The target was a DUF3168 domain-containing protein from Bacteroides. Its binding site was a face of beta strands bordered by loops, and the starting design, a 72-residue minibinder, lay across it mainly with its second helix, helped by part of the first. Every structure here was computed, and each verdict on binding was a prediction drawn from the modeled interface, with nothing measured.

Target sequence: MTGISVLKSIHSLLSNNTELTAIVNNKMFPLIALSDTAFPFIVYRKGSVNIEYCKDGLIADNFNVEIIVASKTYNESVEIAEIVRNTIELKKIDNIKSIRLSSATEDFNEDTYIQYLTFDTKISL

Starting binder sequence: NPEEARFPPSAQARLRALRAEFEALVEARIEEKVREEGEGERERIEREVRREASNAWIVLRSIFRREVRREQ

Here is the predicted structure of the unmutated complex.
């Protein structure tokens, strides 16, 4: 698994969390949501992928994963965001060295509450 | 266009292009569903797809605004 395919693993983690699916169902979409977008729903996307040298000389894929939560109430948007964080940071996938929340910001647009979660993700090659 | 005017001029063309691409995806989705369910269902399909697309656009526009802010 590389940084190119990691979103499949992230989707799997989220969709297998029954606490999360009880709230958003299967409404977890890559990039753009075009169907079944009754609130609440989740959009996920990958930022740019960078290859960096580690302190040990190893080459690793570094990238950001953005998880975007959209809901009609603020409390629900926060509840979903907290579950997402706990799902991703608490579970390990074999070659993921770290997944760490690096940014959490909010937006409100046309009566819709949006939570932006950005995770710094490192995968050993 | 009031939606566009909230952005710097350099971002307005990008938003216009994003909107056009999004509308093309919506139209493609409508045609796909009509092909599956039949021409007689077109009005219902269009109403449903466009309602859901409106929700999706709210989030997509928010993402775009966030990206523009980061570039400034």
């Amino acid at each position: 698994m590389t940084g190119i395919s990691v979103l499949k693993s992230i989707h799997s983690l989220l969709s297998n969390n029954t606490e999360l699916t009880a709230i958003v169902n299967n409404k977890m979409f890559p990039l753009i949501a075009l169907s079944d977008t009754a609130f609440p729903f989740i959009v996920y996307r990958k930022g740019s992928v960078n290859i960096e040298y580690c302190k040990d000389g190893l080459i690793a894929d570094n990238f950001n994963v953005e998880i975007i939560v959209a809901s009609k109430t603020y409390n629900e948007s926060v509840e979903i965001a907290e579950i997402v964080r706990n799902t991703i940071e608490l579970k390990k996938i074999d070659n993921i060295k770290s997944i760490r929340l690096s940014s959490a910001t909010e937006d409100f647009n046309e009566d819709t509450y949006i939570q932006y979660l950005t995770f710094d993700t490192k995968i050993s090659l | 266009n009031p939606e566009e005017a909230r952005f710097p001029p350099s971002a307005q063309a990008r938003l216009r292009a994003l909107r056009a691409e999004f509308e093309a995806l919506v139209e493609a989705r409508i045609e796909e569903k009509v092909r599956e369910e039949g021409e007689g269902e077109r009005e219902r399909i269009e109403r449903e797809v466009r309602r859901e697309a409106s929700n999706a656009w709210i989030v997509l526009r928010s993402i775009f605004r966030r990206e523009v802010r980061r570039e400034q």

Each mutant was compared with the parent sequence, meaning the best design up to that point. All mutations were in the binder.

## Mutant 1: R29Q

Arg29, on the binder's first helix, only grazed the target's Ser35. Predicted binding was essentially unchanged by R29Q, and the parent sequence was kept. Gln29 brushed the target's Leu34 and Ser35 just as lightly, so the charge here probably contributed little.

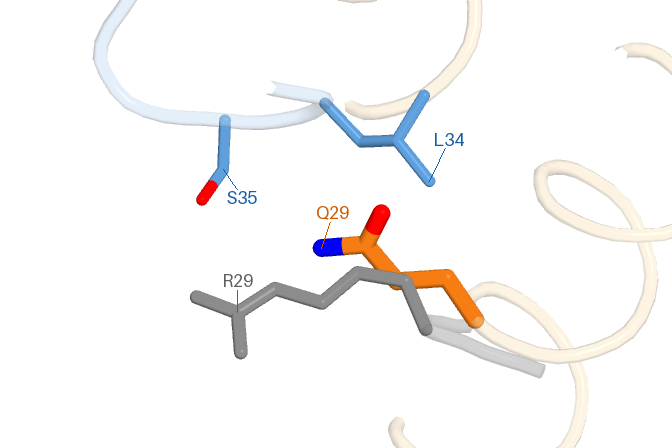
R29Q near the target's Leu34 and Ser35, with the old side chain gray, the new one orange and target residues blue. Each close-up shows one of several predicted models, with close polar atoms joined by dashes; the text counts only contacts that most of the models share.

## Mutant 2: E52L

Glu52, on the second helix, lay against the target's Ser35 and hydrogen-bonded to the backbone of Asp36, close to that residue's own negative charge. Its main chain bonded to the target's Thr37. E52L was predicted to boost binding greatly and became the parent sequence.

Leu52 kept the main-chain bond and settled against the target's Thr37 and Ala38, while the binder's Ala56 also met Thr37. Exchanging a repulsion between acids for nonpolar packing likely outweighed the lost hydrogen bond.

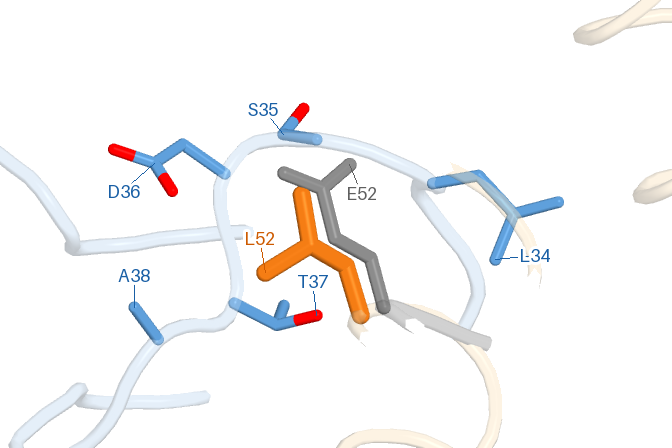
E52L beside the target loop from Leu34 to Ala38.

## Mutant 3: Q12R

Gln12, on the first helix, had no lasting contact with the target. Q12R was predicted to be tolerated, without gain, and was not retained. Arg12 stayed out of reach too, and the binder's Ile58 lost its packing with the target's Asn109 at no evident cost.

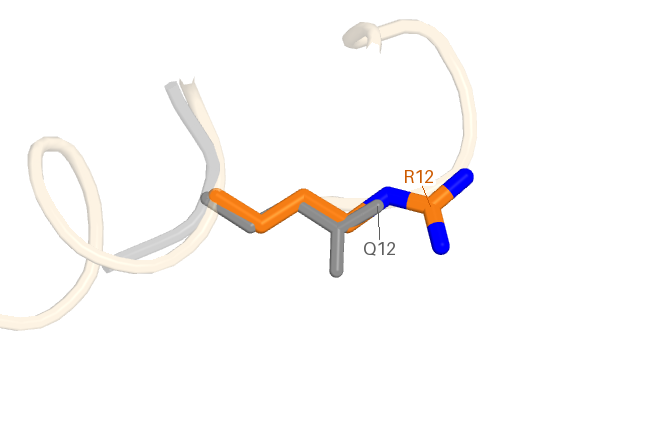
Q12R, with no target residue close enough to draw.

## Mutant 4: A53G

The binder's Ala53 made glancing contact with the target's Leu34 and Thr37. With A53G the design ranked about level, leaving the parent sequence in place. Gly53 still skimmed Thr37, and the missing methyl group had apparently done little.

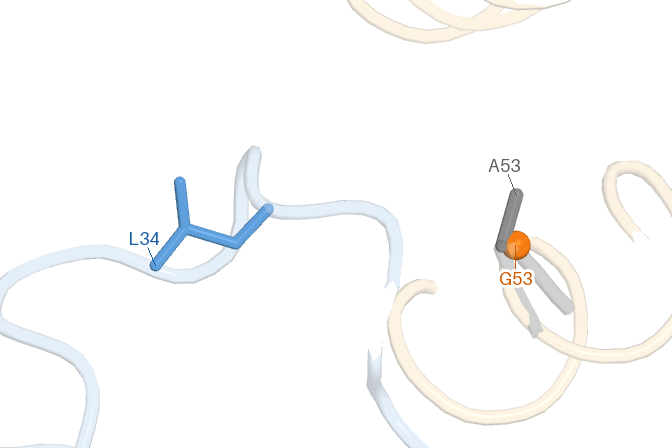
A53G near the target's Leu34.

## Mutant 5: L52Q

Leu52 rested on the target's Thr37 and Ala38. The L52Q mutant was expected to be a weaker binder and was dropped. Gln52 turned to the target's Asp36 and hydrogen-bonded to it, while the binder's Ala56 left Thr37 and its Leu25 left Leu34. Since glutamine is uncharged, leucine's advantage seemed to include nonpolar packing as well as relief from repulsion.

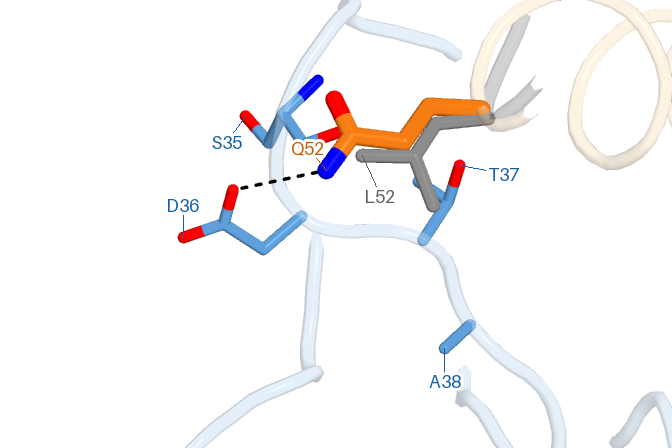
L52Q beside the target's Ser35, Asp36, Thr37 and Ala38.

## Mutant 6: R65Q

The binder's Arg65 formed a salt bridge with the target's Asp107. R65Q made no clear difference to predicted binding and was not adopted. Gln65 lost hold of the target, but the binder's Arg61 gained a hydrogen bond to Asn109 and a salt bridge with Glu110, which may have compensated.

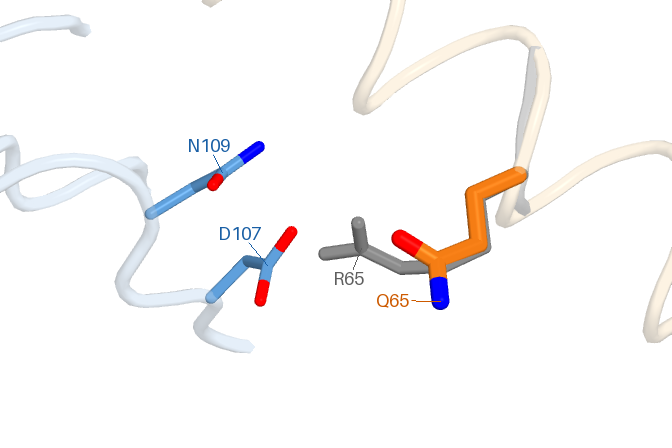
R65Q near the target's Asp107 and Asn109.

## Mutant 7: L52Q/R61L/R70Q

In the parent sequence, Leu52 covered the target's Thr37 and Ala38, Arg61 grazed Asn109, and Arg70 paired with the target's Glu66. This combination ranked worse and was discarded. Gln52 again shifted to Asp36, Leu61 remained marginal, and Gln70 gave up the salt bridge. L52Q had lowered predicted binding alone, so no cost could be assigned to the other mutations.

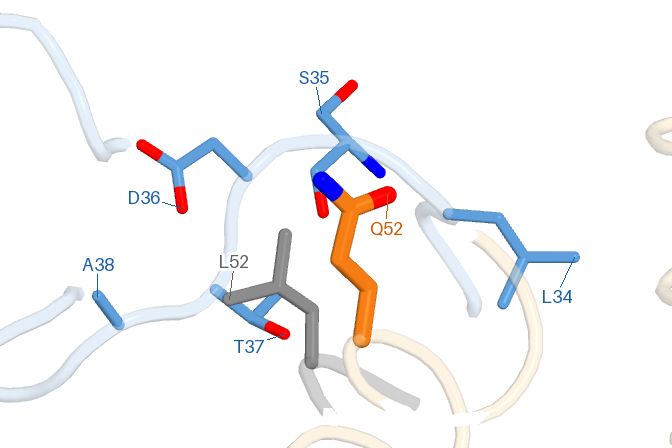
L52Q against the target loop from Leu34 to Ala38.

## Mutant 8: L52R/V59A/I63L

Along with Leu52 at the loop, this mutant changed Val59, which sat on the target's Phe41, and Ile63, which lay against Ile68 and Tyr116. Predicted binding was far weaker, and the parent sequence stood. The complex could not be modeled reliably. Disturbing several nonpolar contacts together was a plausible cause, though no single mutation could be blamed.

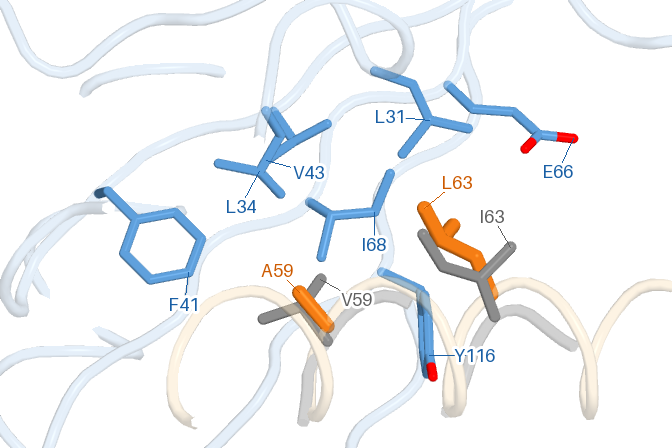
I63L and V59A near target residues including Phe41, Val43, Ile68 and Tyr116.

## Mutant 9: I63M

The binder's Ile63 contacted the target's Ile68 and Tyr116. I63M was predicted to be tolerated but offered no advantage, so isoleucine stayed. Met63 preserved those contacts and reached the target's Arg45, while the binder's Leu60 slipped off Leu31. The position appeared to have room for another sizable nonpolar side chain.

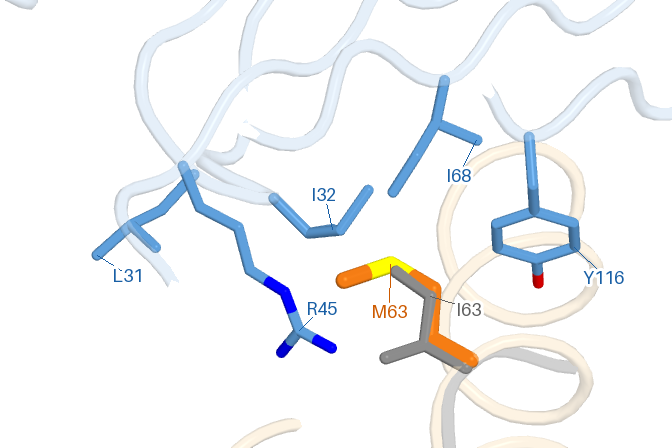
I63M among the target's Leu31, Ile32, Arg45, Ile68 and Tyr116.

## Mutant 10: N55D

The binder's Asn55 hydrogen-bonded to the backbone of the target's Thr37 and leaned on Phe39. N55D was predicted to diminish binding and was rejected.

Asp55 kept the Phe39 contact and gained a salt bridge with the target's Lys72, but the backbone bond disappeared, perhaps because aspartate cannot donate a hydrogen bond as asparagine does. The binder's Phe22, Leu25 and Val26 all left the target's Leu34. New contacts from its Arg29 to Asp36 and Ala56 to Leu34 evidently did not make up for this.

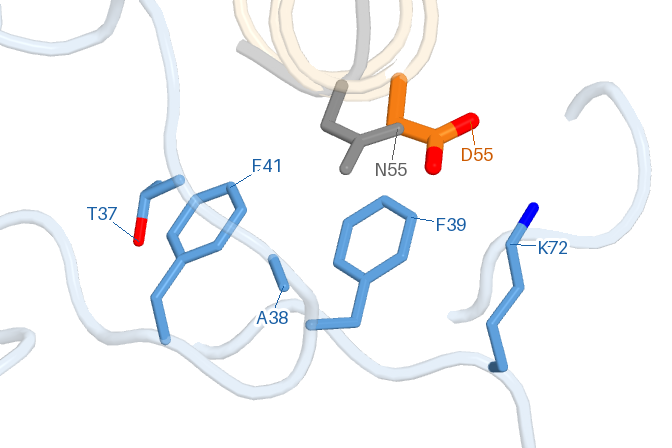
N55D near the target's Thr37, Phe39, Phe41 and Lys72.

## Mutant 11: L25Y/L52V/R65F

The binder's Leu25 lay on the target's Leu34, Leu52 on Thr37 and Ala38, and Arg65 paired with Asp107. Together the mutations were predicted to be severely damaging, and none was kept. Tyr25 only skimmed the loop, Val52 touched Asp36 and Thr37 without the main-chain bond, and Phe65 found no steady partner. The binder's Ile63 also lost its packing with Tyr116, suggesting a poorer fit across the site.

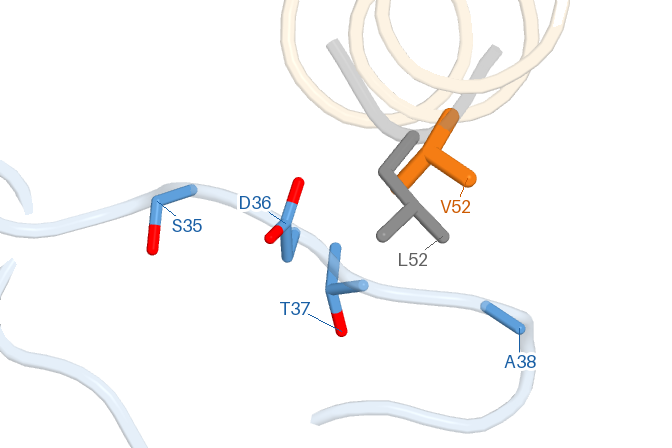
L52V beside the target loop from Ser35 to Ala38.

## Mutant 12: R66S

The binder's Arg66 made a salt bridge with the target's Glu66 and lay along Tyr116. R66S ranked worse, so arginine remained. Ser66 still touched Tyr116 but formed no polar link, and the binder's Ser62 lost its backbone bond to that tyrosine. Although the binder's Val59 gained contact with Val43 and Ile68, serine was probably too short to replace arginine's reach.

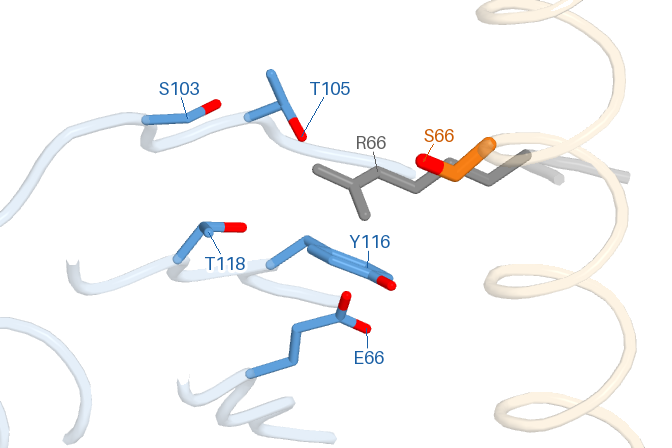
R66S near the target's Glu66, Thr105, Tyr116 and Thr118.

## Mutant 13: A56M

Ala56, on the second helix, touched only the target's Thr37. A56M was expected to be a stronger binder and took over as the parent sequence. Met56 extended to the target's Ala33, Phe41 and Val43, although the binder's Leu25 eased away from Leu34. The long, flexible side chain likely filled nonpolar space between loop and strand that alanine had left empty.

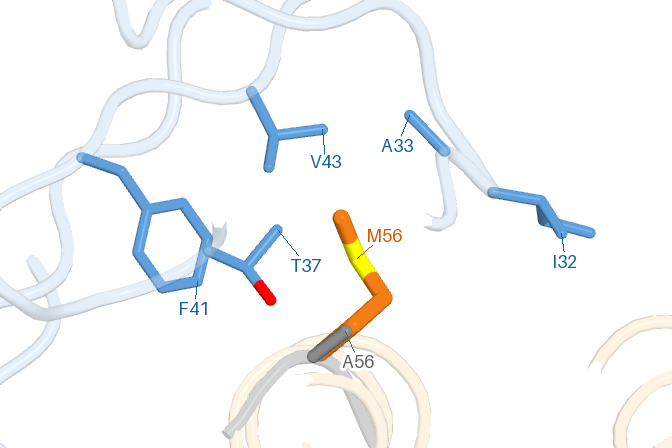
A56M among the target's Ile32, Ala33, Thr37, Phe41 and Val43.

## Mutant 14: E37A

The binder's Glu37, on the first helix, had no persistent target contact. Predicted binding was weaker with E37A, which was set aside. Ala37 made no contact either. The binder's Met56 lost Ala33, and its Arg66 switched from the target's Glu66 to Thr105, but the contacts did not explain how this distant mutation acted.

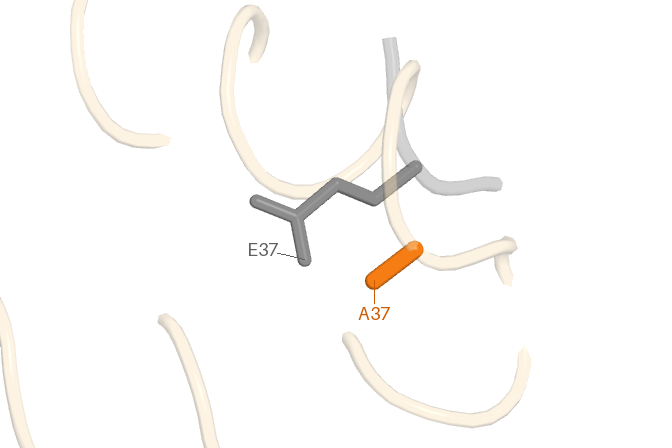
E37A, with no target residue near enough to show.

## Mutant 15: L52E/V59W/R66N

The binder's Leu52 held Thr37 and Ala38, and Val59 held Phe41. Its Arg66 touched the target's Glu66 and Tyr116, near the like charge of Arg45. The mutant ranked far worse and was abandoned. No trustworthy binding mode emerged. Glutamate at 52 and a short residue at 66 had each been unfavorable before, and tryptophan may have crowded the strands, but their effects could not be separated.

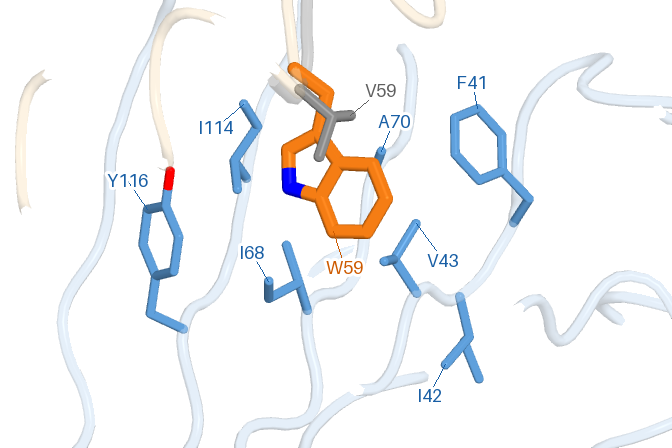
V59W laid onto the earlier design's pose, near the target's Phe41, Val43, Ile68 and Tyr116.

## Mutant 16: L25M/L60Q/R61K

In the parent sequence, Leu25 brushed the target's Ile32 and Leu34, Leu60 rested on Ile32, and Arg61 grazed Asn109. The set was predicted to be advantageous, and all three mutations entered the parent sequence.

Met25 made full contact with Ile32 and Leu34. Gln60 kept Ile32 and added a hydrogen bond to the backbone of Leu31, while Lys61 formed a salt bridge with Glu110. The binder's Arg66 traded the target's Glu66 for Thr105. Firmer attachment to the loops flanking the helix probably helped, though credit belonged to the set as a whole.

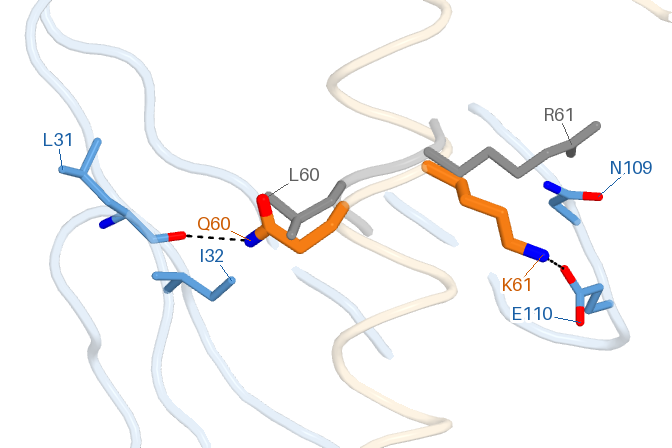
L60Q and R61K with the target's Leu31, Ile32, Asn109 and Glu110.

## Mutant 17: M56I/Q60V/K61N

The binder's Met56 spanned the target's Ile32, Ala33, Thr37, Phe41 and Val43. Gln60 engaged Leu31 and Ile32, and Lys61 paired with Glu110. These mutations were predicted to diminish binding sharply and were not carried forward. Ile56 retained only Phe41, while Val60 and Asn61 scarcely reached Leu31 and Asn109, respectively. Each replacement was shorter, and their combined loss of reach was the likely cause.

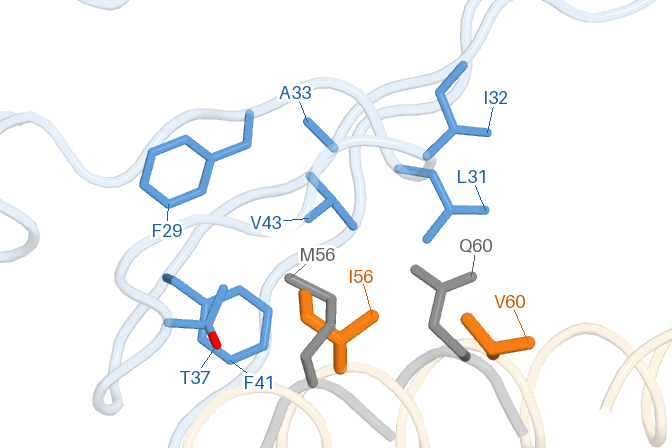
M56I and Q60V near target residues including Leu31, Ile32, Phe41 and Val43.

## Mutant 18: M25Y/R29Y/V59F

The binder's Met25 lay against the target's Ile32 and Leu34, Arg29 against Leu34, and Val59 against Phe41. With aromatic rings at all three positions, the design was expected to be a much weaker binder, and the parent sequence was retained. Its placement on the target was too uncertain to read contacts from. Excess bulk was a reasonable guess, but no ring was tested alone.

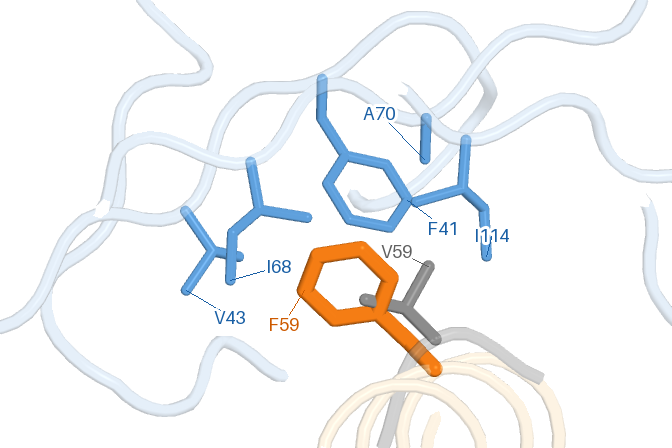
V59F near the target's Phe41, Val43, Ile68, Ala70 and Ile114.

## Mutant 19: L52M/N55R/R66F

The binder's Leu52 touched Ala38, Asn55 bonded to the Thr37 backbone, and Arg66 bonded to Thr105 while lying along Tyr116. Predicted binding was much weaker, and the mutations were rejected. Met52 moved to the target's Ser35 and Asp36. Arg55 and Phe66 still made packing contacts but lost their predecessors' hydrogen bonds, and the binder's Met56 came off Thr37 and Phe41. Added contacts elsewhere on the strands apparently could not offset those losses.

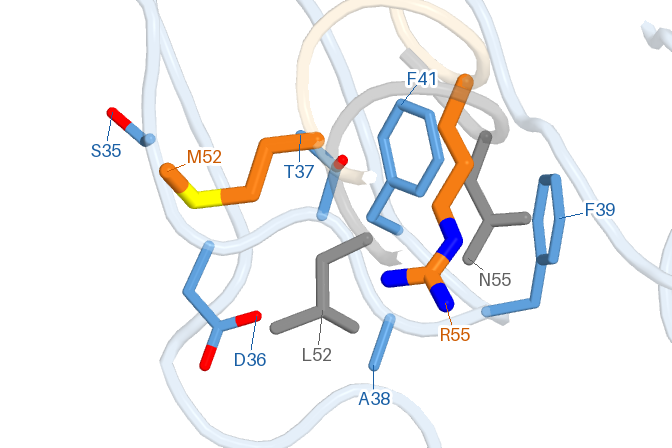
N55R and L52M beside the target's Ser35 to Phe39 and Phe41.

## The resulting design

The best design was mutant 16, carrying L25M/E52L/A56M/L60Q/R61K. It ranked far better than the starting design, with a confidently modeled interface.

Final binder sequence: NPEEARFPPSAQARLRALRAEFEAMVEARIEEKVREEGEGERERIEREVRRLASNMWIVQKSIFRREVRREQ

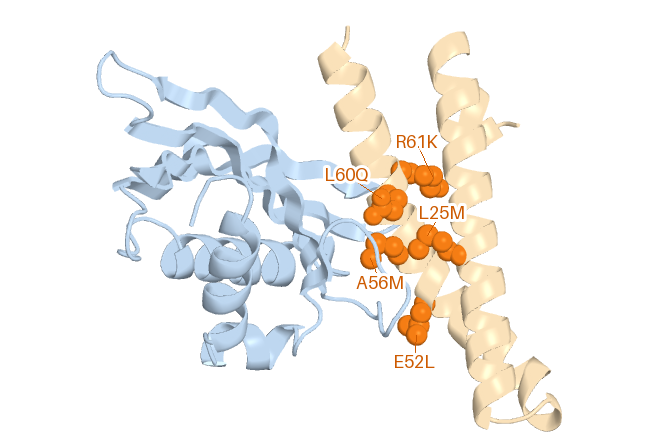
The final complex, with the target pale blue, the binder pale orange and side chains that differ from the start as orange spheres.

## What the target wanted

The predictions favored nonpolar side chains matched to the available space, most clearly leucine at binder position 52, against the target loop at Thr37 and Ala38, and methionine at 56, reaching Phe41 and Val43. The binder's Val59 on Phe41 and isoleucine or methionine at 63, on Ile68 and Tyr116, continued this surface. From the first helix, Phe22, Met25 and Val26 covered the target's Leu34.

Around that core, the predictions favored keeping the binder's Asn55 for its bond to the Thr37 backbone and a long arginine at 66, beside Tyr116. Gln60 and Lys61, which reached Leu31 and Glu110, were supported only together with Met25. The binder's Ser62 bonded to Asp107 and Tyr116, and its Arg65, Glu67 and Arg70 paired with the target's Asp107, Arg45 and Glu66, although glutamine was tolerated at 65.

The changes to avoid, by these predictions, were glutamate or glutamine at 52, aspartate at 55, serine at 66, alanine at 37, and shortening 56, 60 and 61 together. Aromatic replacements at 25 or 59 also looked risky, though they appeared only in combinations.